Designing a minibinder against a Streptomyces anti-sigma factor antagonist

The target is an anti-sigma factor antagonist from Streptomyces, possibly one domain of it: MVSTAAGSQERAHGDGSGNQFAVEVRPMSGAVVLLLSGELDHDTAEPLRAALDAALAAGGPVRLIVDCGGLSFCDSTGLNMLLRARLAAEAAGGSVELASLGRQVARMLRLTGADGVFAIHPDLSAALPSGGEGRGGDGRGSGPSAPGNPGDRAEPAGASQPEP

The starting binder is: PPFPIFSEDVLFPALKRLAREAIEYLRAVRRNGRNRREGRKEVKFYRNMFDFLSSFIKEIRRR

A model of the two together, with the target as the first chain:
């Protein structure tokens, strides 16, 4: 039992970046869930690198679900890590899927076009099986995530995309 | 190429979109009134994303 899944007292304060980032790993019977919190950039990325490396080390198919509910910032460092993890997981028959995107992370994915490559779930519960699902007949194919996120970016700090 | 998603059909529109957003941000920021830590963070974000996407141009050229 992990005594403090929050890890708020043991988090690296960083060497003056002022940013904090943490990953909580939750292994499950059919997936590994990575719960992200804080700001992910070059200076804070190590916990995600370690978690991805560990999750992919077995070499077999693994379904990684990256829950971004606590993630307030992500840049090219985090995007690159997720894309590389996706390639490695798919090469082994698995996947990398995203859940609970915040506004800034969704913006990053849209700006780069990467929002088209990940299965994106509105929240973690939508990404997880709901019990006796074993449908037997695989012809359903109703697995694509439907992003219900609003497209309204009232971010005065940097996003000015009035697109329509 | 390591990321097939960044083909020409995706990469160049993304770079254009990124450049346009960065220019609009800079125009919205009055020269002196936004020289705070948040303004520097936004500029750093655009630079990081631009450098990232631009790195795949070399991959396309090796074809």
């Amino acid at each position: 039992m992990v005594s403090t899944a929050a890890g708020s007292q043991e988090r690296a304060h960083g060497d003056g970046s002022g940013n904090q980032f943490a990953v909580e790993v939750r292994p499950m019977s059919g997936a590994v869930v990575l719960l992200l919190s804080g700001e992910l950039d070059h200076d804070t990325a190590e916990p995600l690198r370690a978690a991805l490396d560990a999750a992919l080390a077995a070499g077999g198919p693994v379904r990684l679900i990256v829950d971004c509910g606590g993630l307030s910032f992500c840049d090219s460092t985090g995007l690159n890590m997720l894309l590389r993890a996706r390639l490695a997981a798919e090469a082994a028959g698995g996947s990398v899927e995203l859940a609970s995107l915040g506004r800034q992370v969704a913006r990053m994915l849209r700006l780069t076009g990467a929002d088209g490559v990940f299965a994106i779930h509105p929240d973690l519960s939508a990404a997880l099986p709901s019990g006796g699902e074993g449908r037997g007949g695989d012809g359903r194919g109703s697995g694509p995530s439907a992003p219900g996120n609003p497209g309204d970016r009232a971010e005065p700090a940097g996003a000015s995309q009035p697109e329509p | 190429p390591p990321f097939p998603i960044f083909s020409e059909d995706v990469l160049f529109p993304a770079l254009k979109r990124l450049a346009r957003e960065a220019i609009e941000y800079l125009r919205a920021v009055r020269r002196n009134g936004r020289n705070r830590r948040e303004g520097r963070k936004e500029v750093k974000f655009y630079r990081n994303m631009f450098d990232f996407l631009s790195s795949f141009i070399k991959e396309i050229r090796r074809r």

All structures and binding outcomes described here are computed predictions, not laboratory measurements.

What happens when the starting binder takes the swaps P2Y, Y25R, F45V and N48E? This mutant is predicted to bind worse. On the binder's second helix, the small Val45 still touches target Phe73, Asp75 and Met108 but no longer reaches Arg107. Binder Arg25 also lands near target Arg107, and binder Glu48 near target Asp75, so repulsion between like charges may add to the cost.

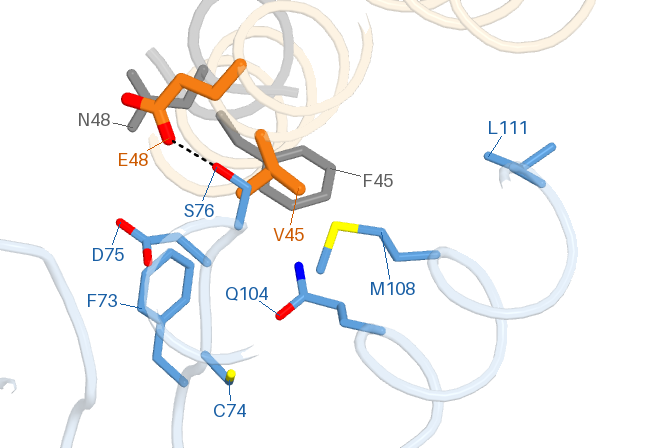
F45V and N48E are shown with old side chains in gray, new ones in orange, and target residues such as Phe73, Asp75 and Met108 in blue. In every panel, a dashed line is a polar contact in that particular model; the text follows the consensus of the predictions, so the two can differ.

How does the starting design respond to F3P, R27E, K41R and M49I? These swaps are expected to reduce affinity. In the binder's opening loop, Phe3 lies against target Leu83, Arg84 and Leu87, whereas proline reaches only Leu87. Binder Arg41 keeps the salt bridge to target Glu39 but leaves Phe73, and binder Ile49 trades target Asp75 and Ser76 for Leu111. The whole binder shifts, making the blame hard to assign.

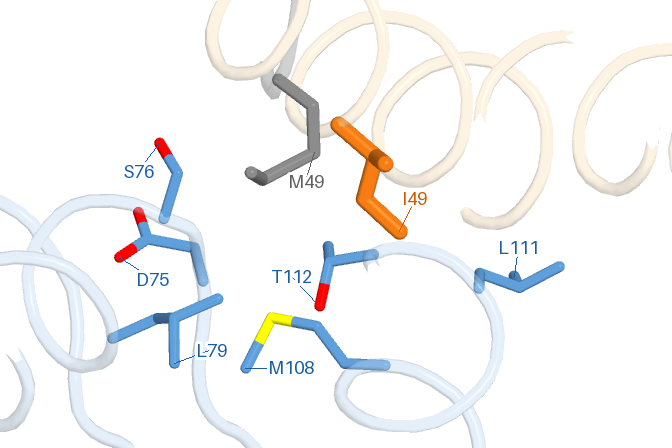
M49I is shown with target Asp75, Ser76, Met108 and Leu111.

What do F3W, E24R, F45H and Y46T do together? They are expected to hurt binding greatly, and the binder cannot be placed reliably. In the starting design, binder Phe45 rests against target Phe73 and Met108, and binder Tyr46 hydrogen-bonds to target Arg107. A more polar histidine and a short threonine may serve these sites poorly.

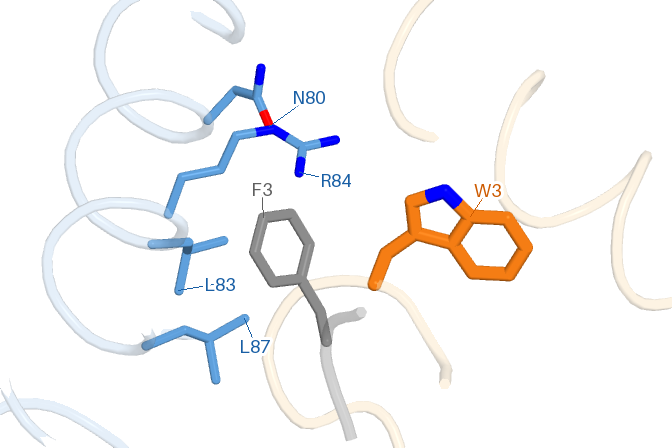
F3W is overlaid on the earlier pose, beside target Leu83, Arg84 and Leu87.

Do P4A, R17K and E42G help or hurt? The mutant is predicted to bind far worse. Arg17, on the binder's first helix, hydrogen-bonds to the backbone of target Arg110 and Leu111, while lysine merely leans on Leu111. Binder Gly42 gives up glutamate's salt bridge to target Arg107, which also loses touch with binder Phe45 and Tyr46. These missing polar links probably matter, and glycine may loosen the second helix too.

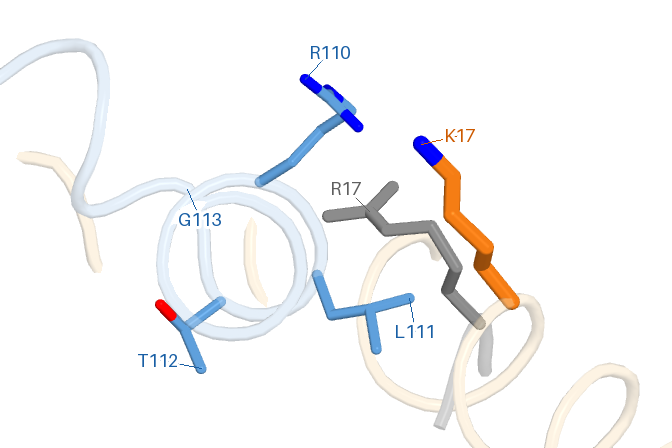
R17K is shown with target Arg110, Leu111, Thr112 and Gly113.

What if the second helix takes E42M, F45Y, Y46E and L53Y? Predicted binding falls sharply. No dependable complex emerges, so only the old contacts offer clues. Methionine cannot replace the salt bridge from binder Glu42 to target Arg107, and tyrosine may be too bulky where binder Leu53 meets target Thr112.

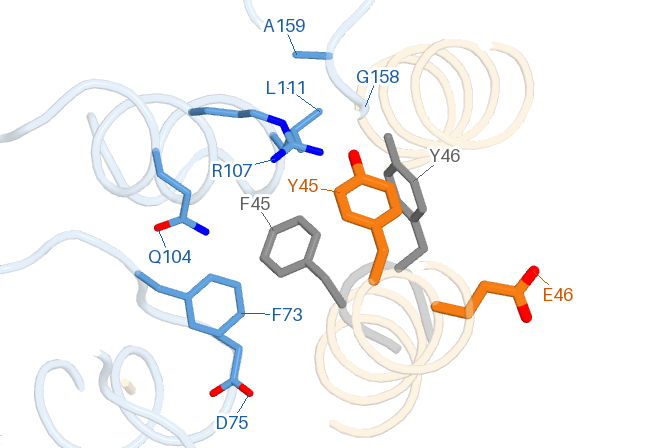
F45Y and Y46E are overlaid on the earlier pose, with target Phe73, Asp75 and Arg107.

How does a mutant with R17Q, K41R, E42K and F52M fare? It is predicted to bind much worse, and its position on the target is uncertain. Binder Lys42 would put a positive charge beside target Arg107, likely turning attraction into repulsion. The binder also loses Arg17 and the ring of Phe52, which covers target Ser76, Leu79 and Asn80.

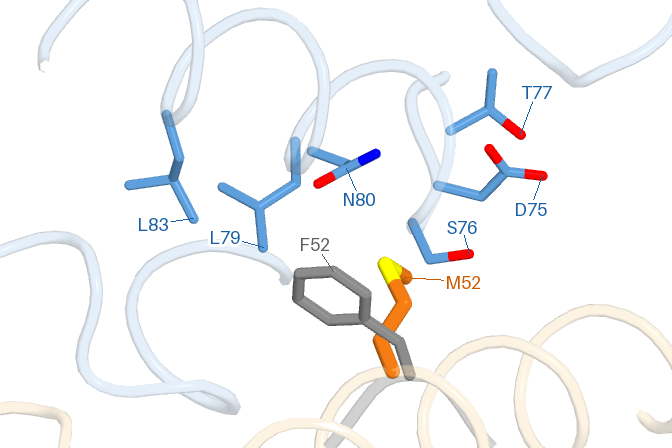
F52M is overlaid on the earlier pose, near target Ser76, Leu79 and Asn80.

What follows from E24K, Y25W, R34F and F45A? The set is expected to reduce affinity severely, leaving no trustworthy placement. Of the binder residues replaced, only Phe45 has lasting contact with the target. Cutting its ring back to a methyl group plausibly leaves target Phe73 and Met108 uncovered.

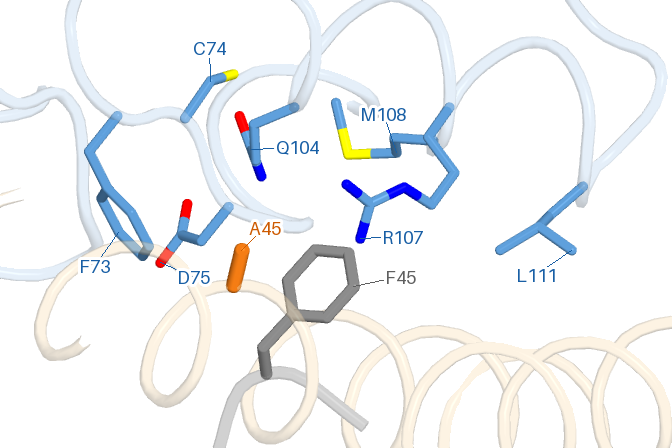
F45A is shown with target Phe73, Asp75, Arg107 and Met108.

Where do R34N, F45M, M49I and F52L leave the design? It is predicted to bind far worse, with no clear docking arrangement. The second helix stays hydrophobic but loses the rings of Phe45 and Phe52. This suggests that the target needs broad, flat side chains here as well as oily ones, though no swap is tested alone.

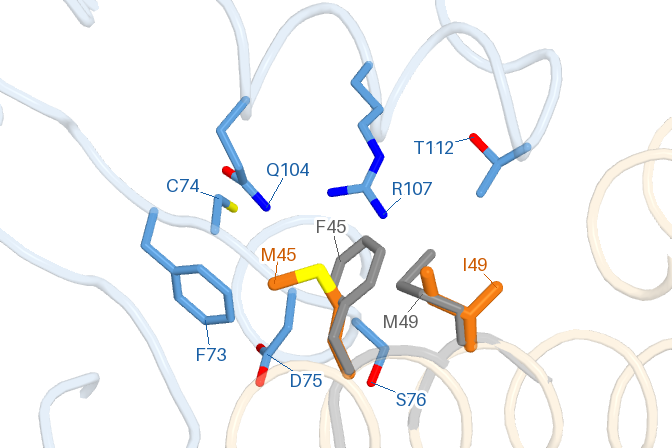
F45M and M49I are overlaid on the earlier pose, with target Phe73, Asp75 and Ser76.

What is the effect of P4L, A14F, Y25L and R34W? They are expected to hurt binding. On the binder's first helix, Ala14 touches target Thr112, and phenylalanine reaches Leu111 as well. However, the binder moves: its Phe3, Ile5 and Met49 part from target Leu87, Val117 and Asp75, respectively. The larger side chain may gain its contact by nudging the rest out of place.

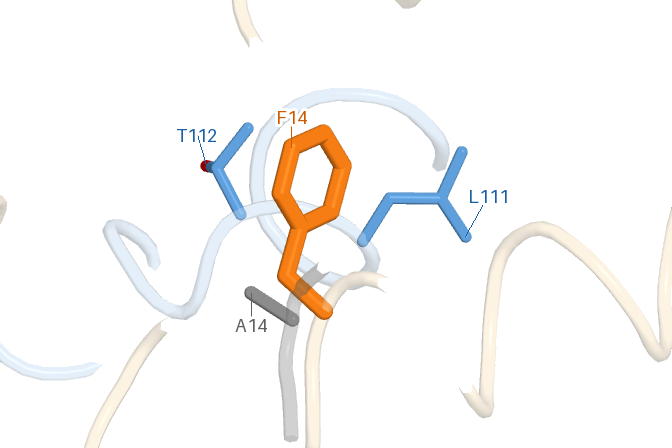
A14F is shown beside target Leu111 and Thr112.

How do P2W, I5M, N48R and L53F change things? This mutant is predicted to bind much worse and cannot be positioned with confidence. Binder Ile5 originally sits against target Ala114 and Val117, and binder Leu53 against target Thr112. The new shapes may fit badly, but the old contacts do not reveal a cause.

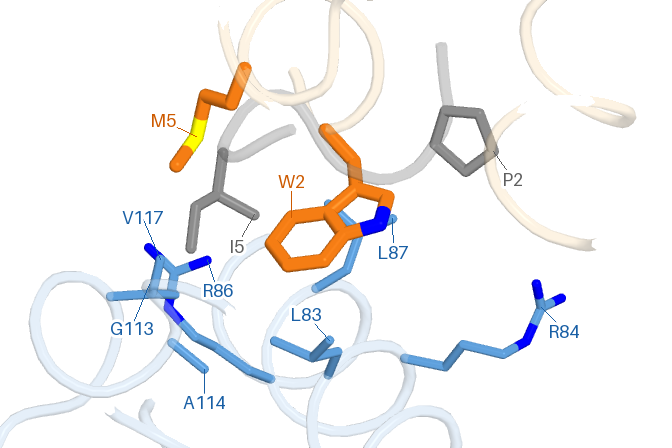
I5M and P2W are shown with target Leu87, Ala114 and Val117.

What comes of A14L, R17L, Y25W and F45W? Together they are expected to reduce affinity greatly. Binder Trp45 keeps phenylalanine's partners, adds target Gln104 and Leu111, and hydrogen-bonds to the backbone of target Cys74, while binder Leu14 adds target Gly113. Yet binder Leu17 cannot make arginine's backbone hydrogen bonds, and binder Phe3, Phe6 and Phe52 each give up some contact. The losses apparently outweigh the gains.

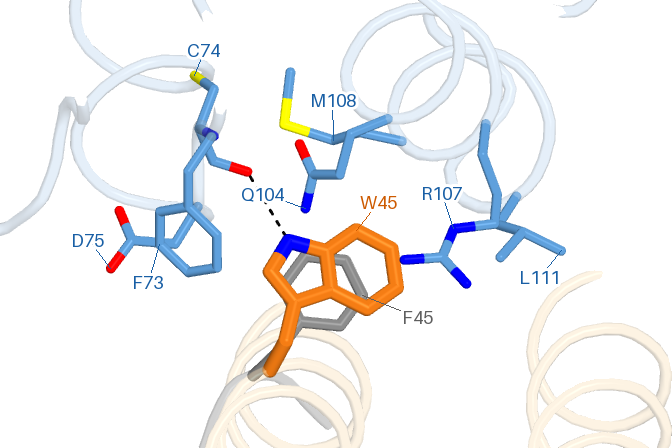
F45W is shown with target Phe73, Cys74, Gln104 and Leu111.

How does the binder take to I5L, E21I and F52Q? Predicted binding is far weaker, and the modelled complex is unreliable. Isoleucine removes the charge that pairs binder Glu21 with target Arg107. Polar glutamine is also probably a poor substitute for binder Phe52 against target Leu79.

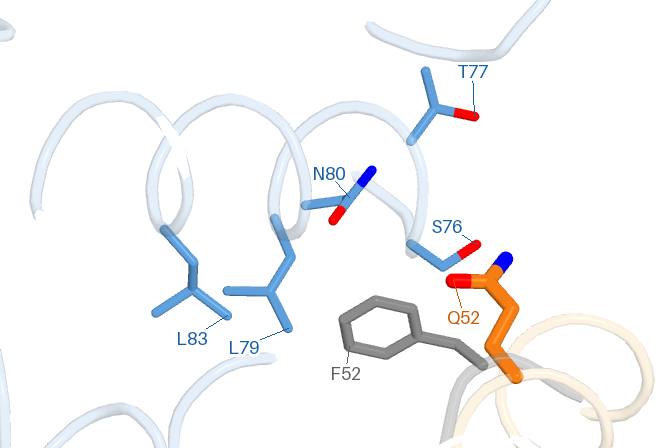
F52Q is overlaid on the earlier pose, beside target Ser76, Leu79 and Asn80.

What about F3Q, Y46D, N48K and F52Q? These swaps are expected to hurt badly, and the binder finds no convincing position. Its Phe3 and Phe52 both lie along the target helix bearing Leu79, Leu83 and Leu87. Replacing them with glutamine likely strips hydrophobic cover from that helix.

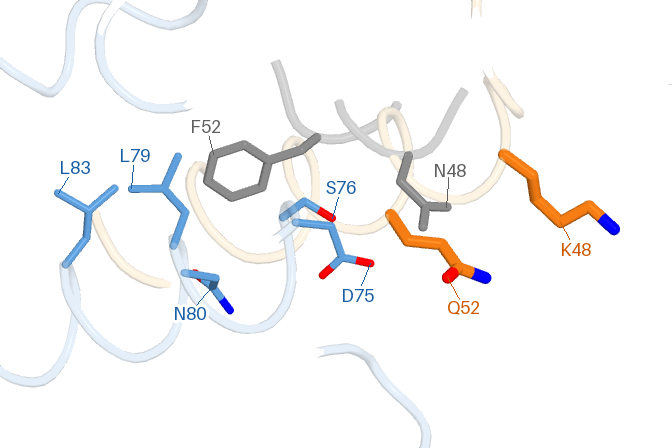
F52Q and N48K are overlaid on the earlier pose, with target Asp75, Ser76 and Leu79.

Which way do I5Y, R17Q and E42L move the design? It is predicted to bind far worse, so the starting binder remains the best design so far. The new contacts are too uncertain to read. Still, binder Leu42 cannot form a salt bridge with target Arg107, and binder Gln17 may be too short to reach the target backbone as arginine does.

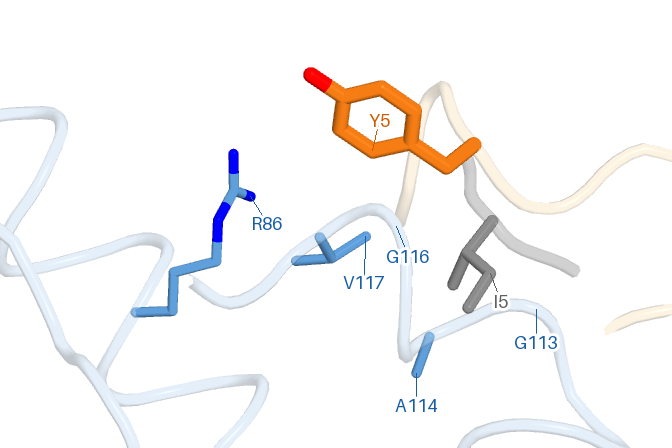
I5Y is shown with target Arg86, Ala114 and Val117.

What happens with I5F, A22M, L26I and F45W? These swaps are expected to enhance affinity, and the mutant becomes the best design so far. Binder Trp45 keeps the old ring's partners, adds target Leu111 and hydrogen-bonds to the backbone of target Cys74, which phenylalanine cannot do without a ring NH. Binder position 5 moves from target Ala114 and Val117 to Leu83, Arg84 and Leu87, taking over from binder Phe3. Meanwhile binder Phe6 gains target Ala114, and binder Phe52 gains target Leu83. Binder Met22 and Ile26 make no lasting contact with the target. The new rings probably drive the gain, and unlike the earlier F45W mutant, this binder retains Arg17.

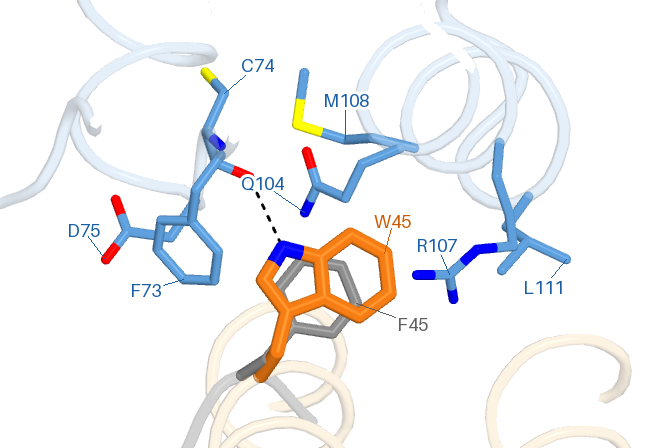
F45W is shown with target Phe73, Cys74, Met108 and Leu111.

With those swaps carried forward, what do P2Q, R17Y and E42A do? They are expected to hurt binding greatly. Binder Tyr17 still touches target Leu111 but lacks arginine's backbone hydrogen bonds. Target Arg107 loses both its salt bridge to binder position 42 and its contact with binder Trp45. The added rings seem unable to make up for these polar links.

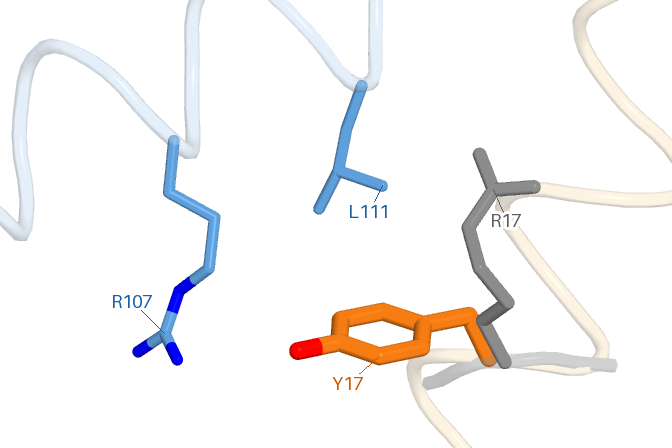
R17Y is shown with target Arg107 and Leu111, with the old binder overlaid on the new pose.

How does the best design so far respond to F3P, M49I and L53M? The mutant is predicted to bind better, and all three swaps are kept. Binder Ile49 holds methionine's contacts with target Asp75, Ser76 and Met108, binder Met53 stays on target Thr112, and binder Trp45 now reaches target Gln104. Binder Pro3 only grazes target Leu87. F3P and M49I also appear in an earlier mutant with weaker predicted binding, but losing Phe3 may cost little now that binder Phe5 does its job. The small contact changes do not fully explain the gain.

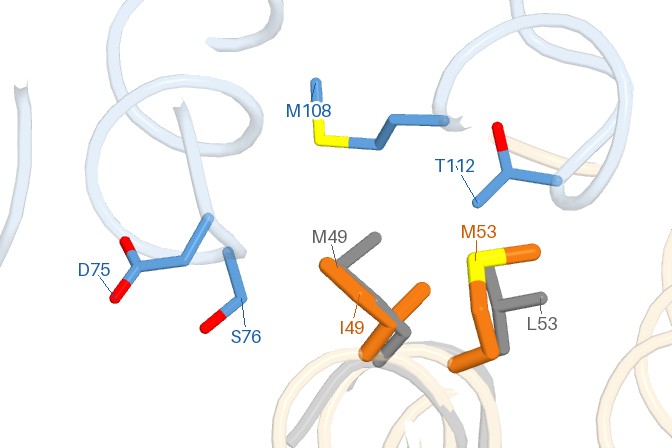
M49I and L53M are shown with target Asp75, Ser76, Met108 and Thr112, with the old binder overlaid on the new pose.

What do R34I, R40L and W45V bring to this design? They are expected to reduce affinity sharply and are not kept. Binder positions 34 and 40 have no stable target contact before or after. Binder Val45 touches only target Phe73, giving up Asp75, Gln104, Met108, Leu111 and the hydrogen bond to Cys74, which is the likeliest cause. Binder Arg17 also loses its bond to target Arg110, and binder Glu21 replaces Glu42 as the partner of target Arg107.

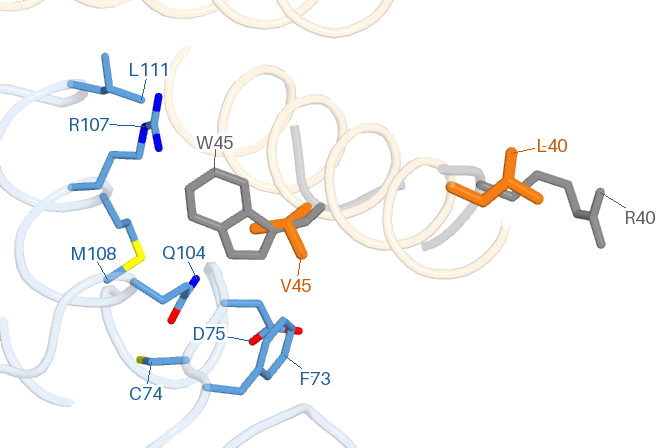
W45V and R40L are shown with target Phe73, Cys74, Asp75 and Met108.

The best design overall carries F3P, I5F, A22M, L26I, F45W, M49I and L53M. It is predicted to bind better than the start, and its interface is modelled with confidence.

Its sequence is: PPPPFFSEDVLFPALKRLAREMIEYIRAVRRNGRNRREGRKEVKWYRNIFDFMSSFIKEIRRR

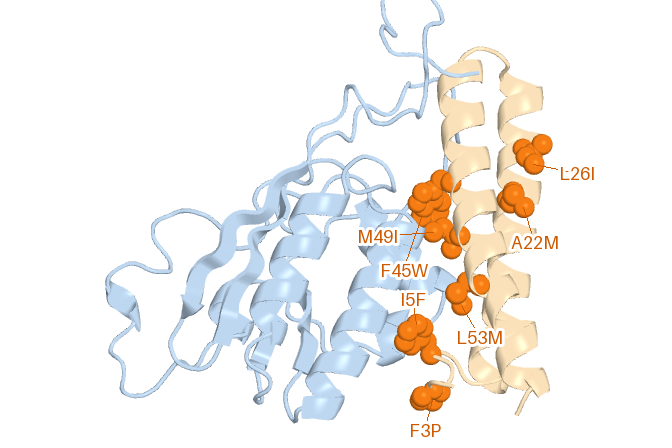
The whole final complex is shown with the target in pale blue, the binder in pale orange, and side chains that differ from the start as orange spheres.

The predictions favor a large aromatic side chain at binder position 45, lying against target Phe73, Asp75 and Met108. Tryptophan there also reaches target Leu111 and bonds to the backbone of Cys74. They favor phenylalanines at binder positions 5, 6 and 52, covering the target helix from Leu79 to Leu87. Binder Ile49 fills in against target Met108, while binder Met53 and the small Ala14 meet target Thr112. Around this hydrophobic surface, the favored polar links join binder Arg17 to the backbone of target Arg110 and Leu111, binder Glu42 to target Arg107, and binder Lys41 to target Glu39.

Every mutant combines several swaps, so these preferences are inferences. On the binder, the predictions argue against shrinking position 45 and against placing like charges beside target Asp75 or Arg107. They also favor leaving binder Arg17, Glu42 and Phe52 alone, since every mutant that replaces one of them is predicted to bind far worse.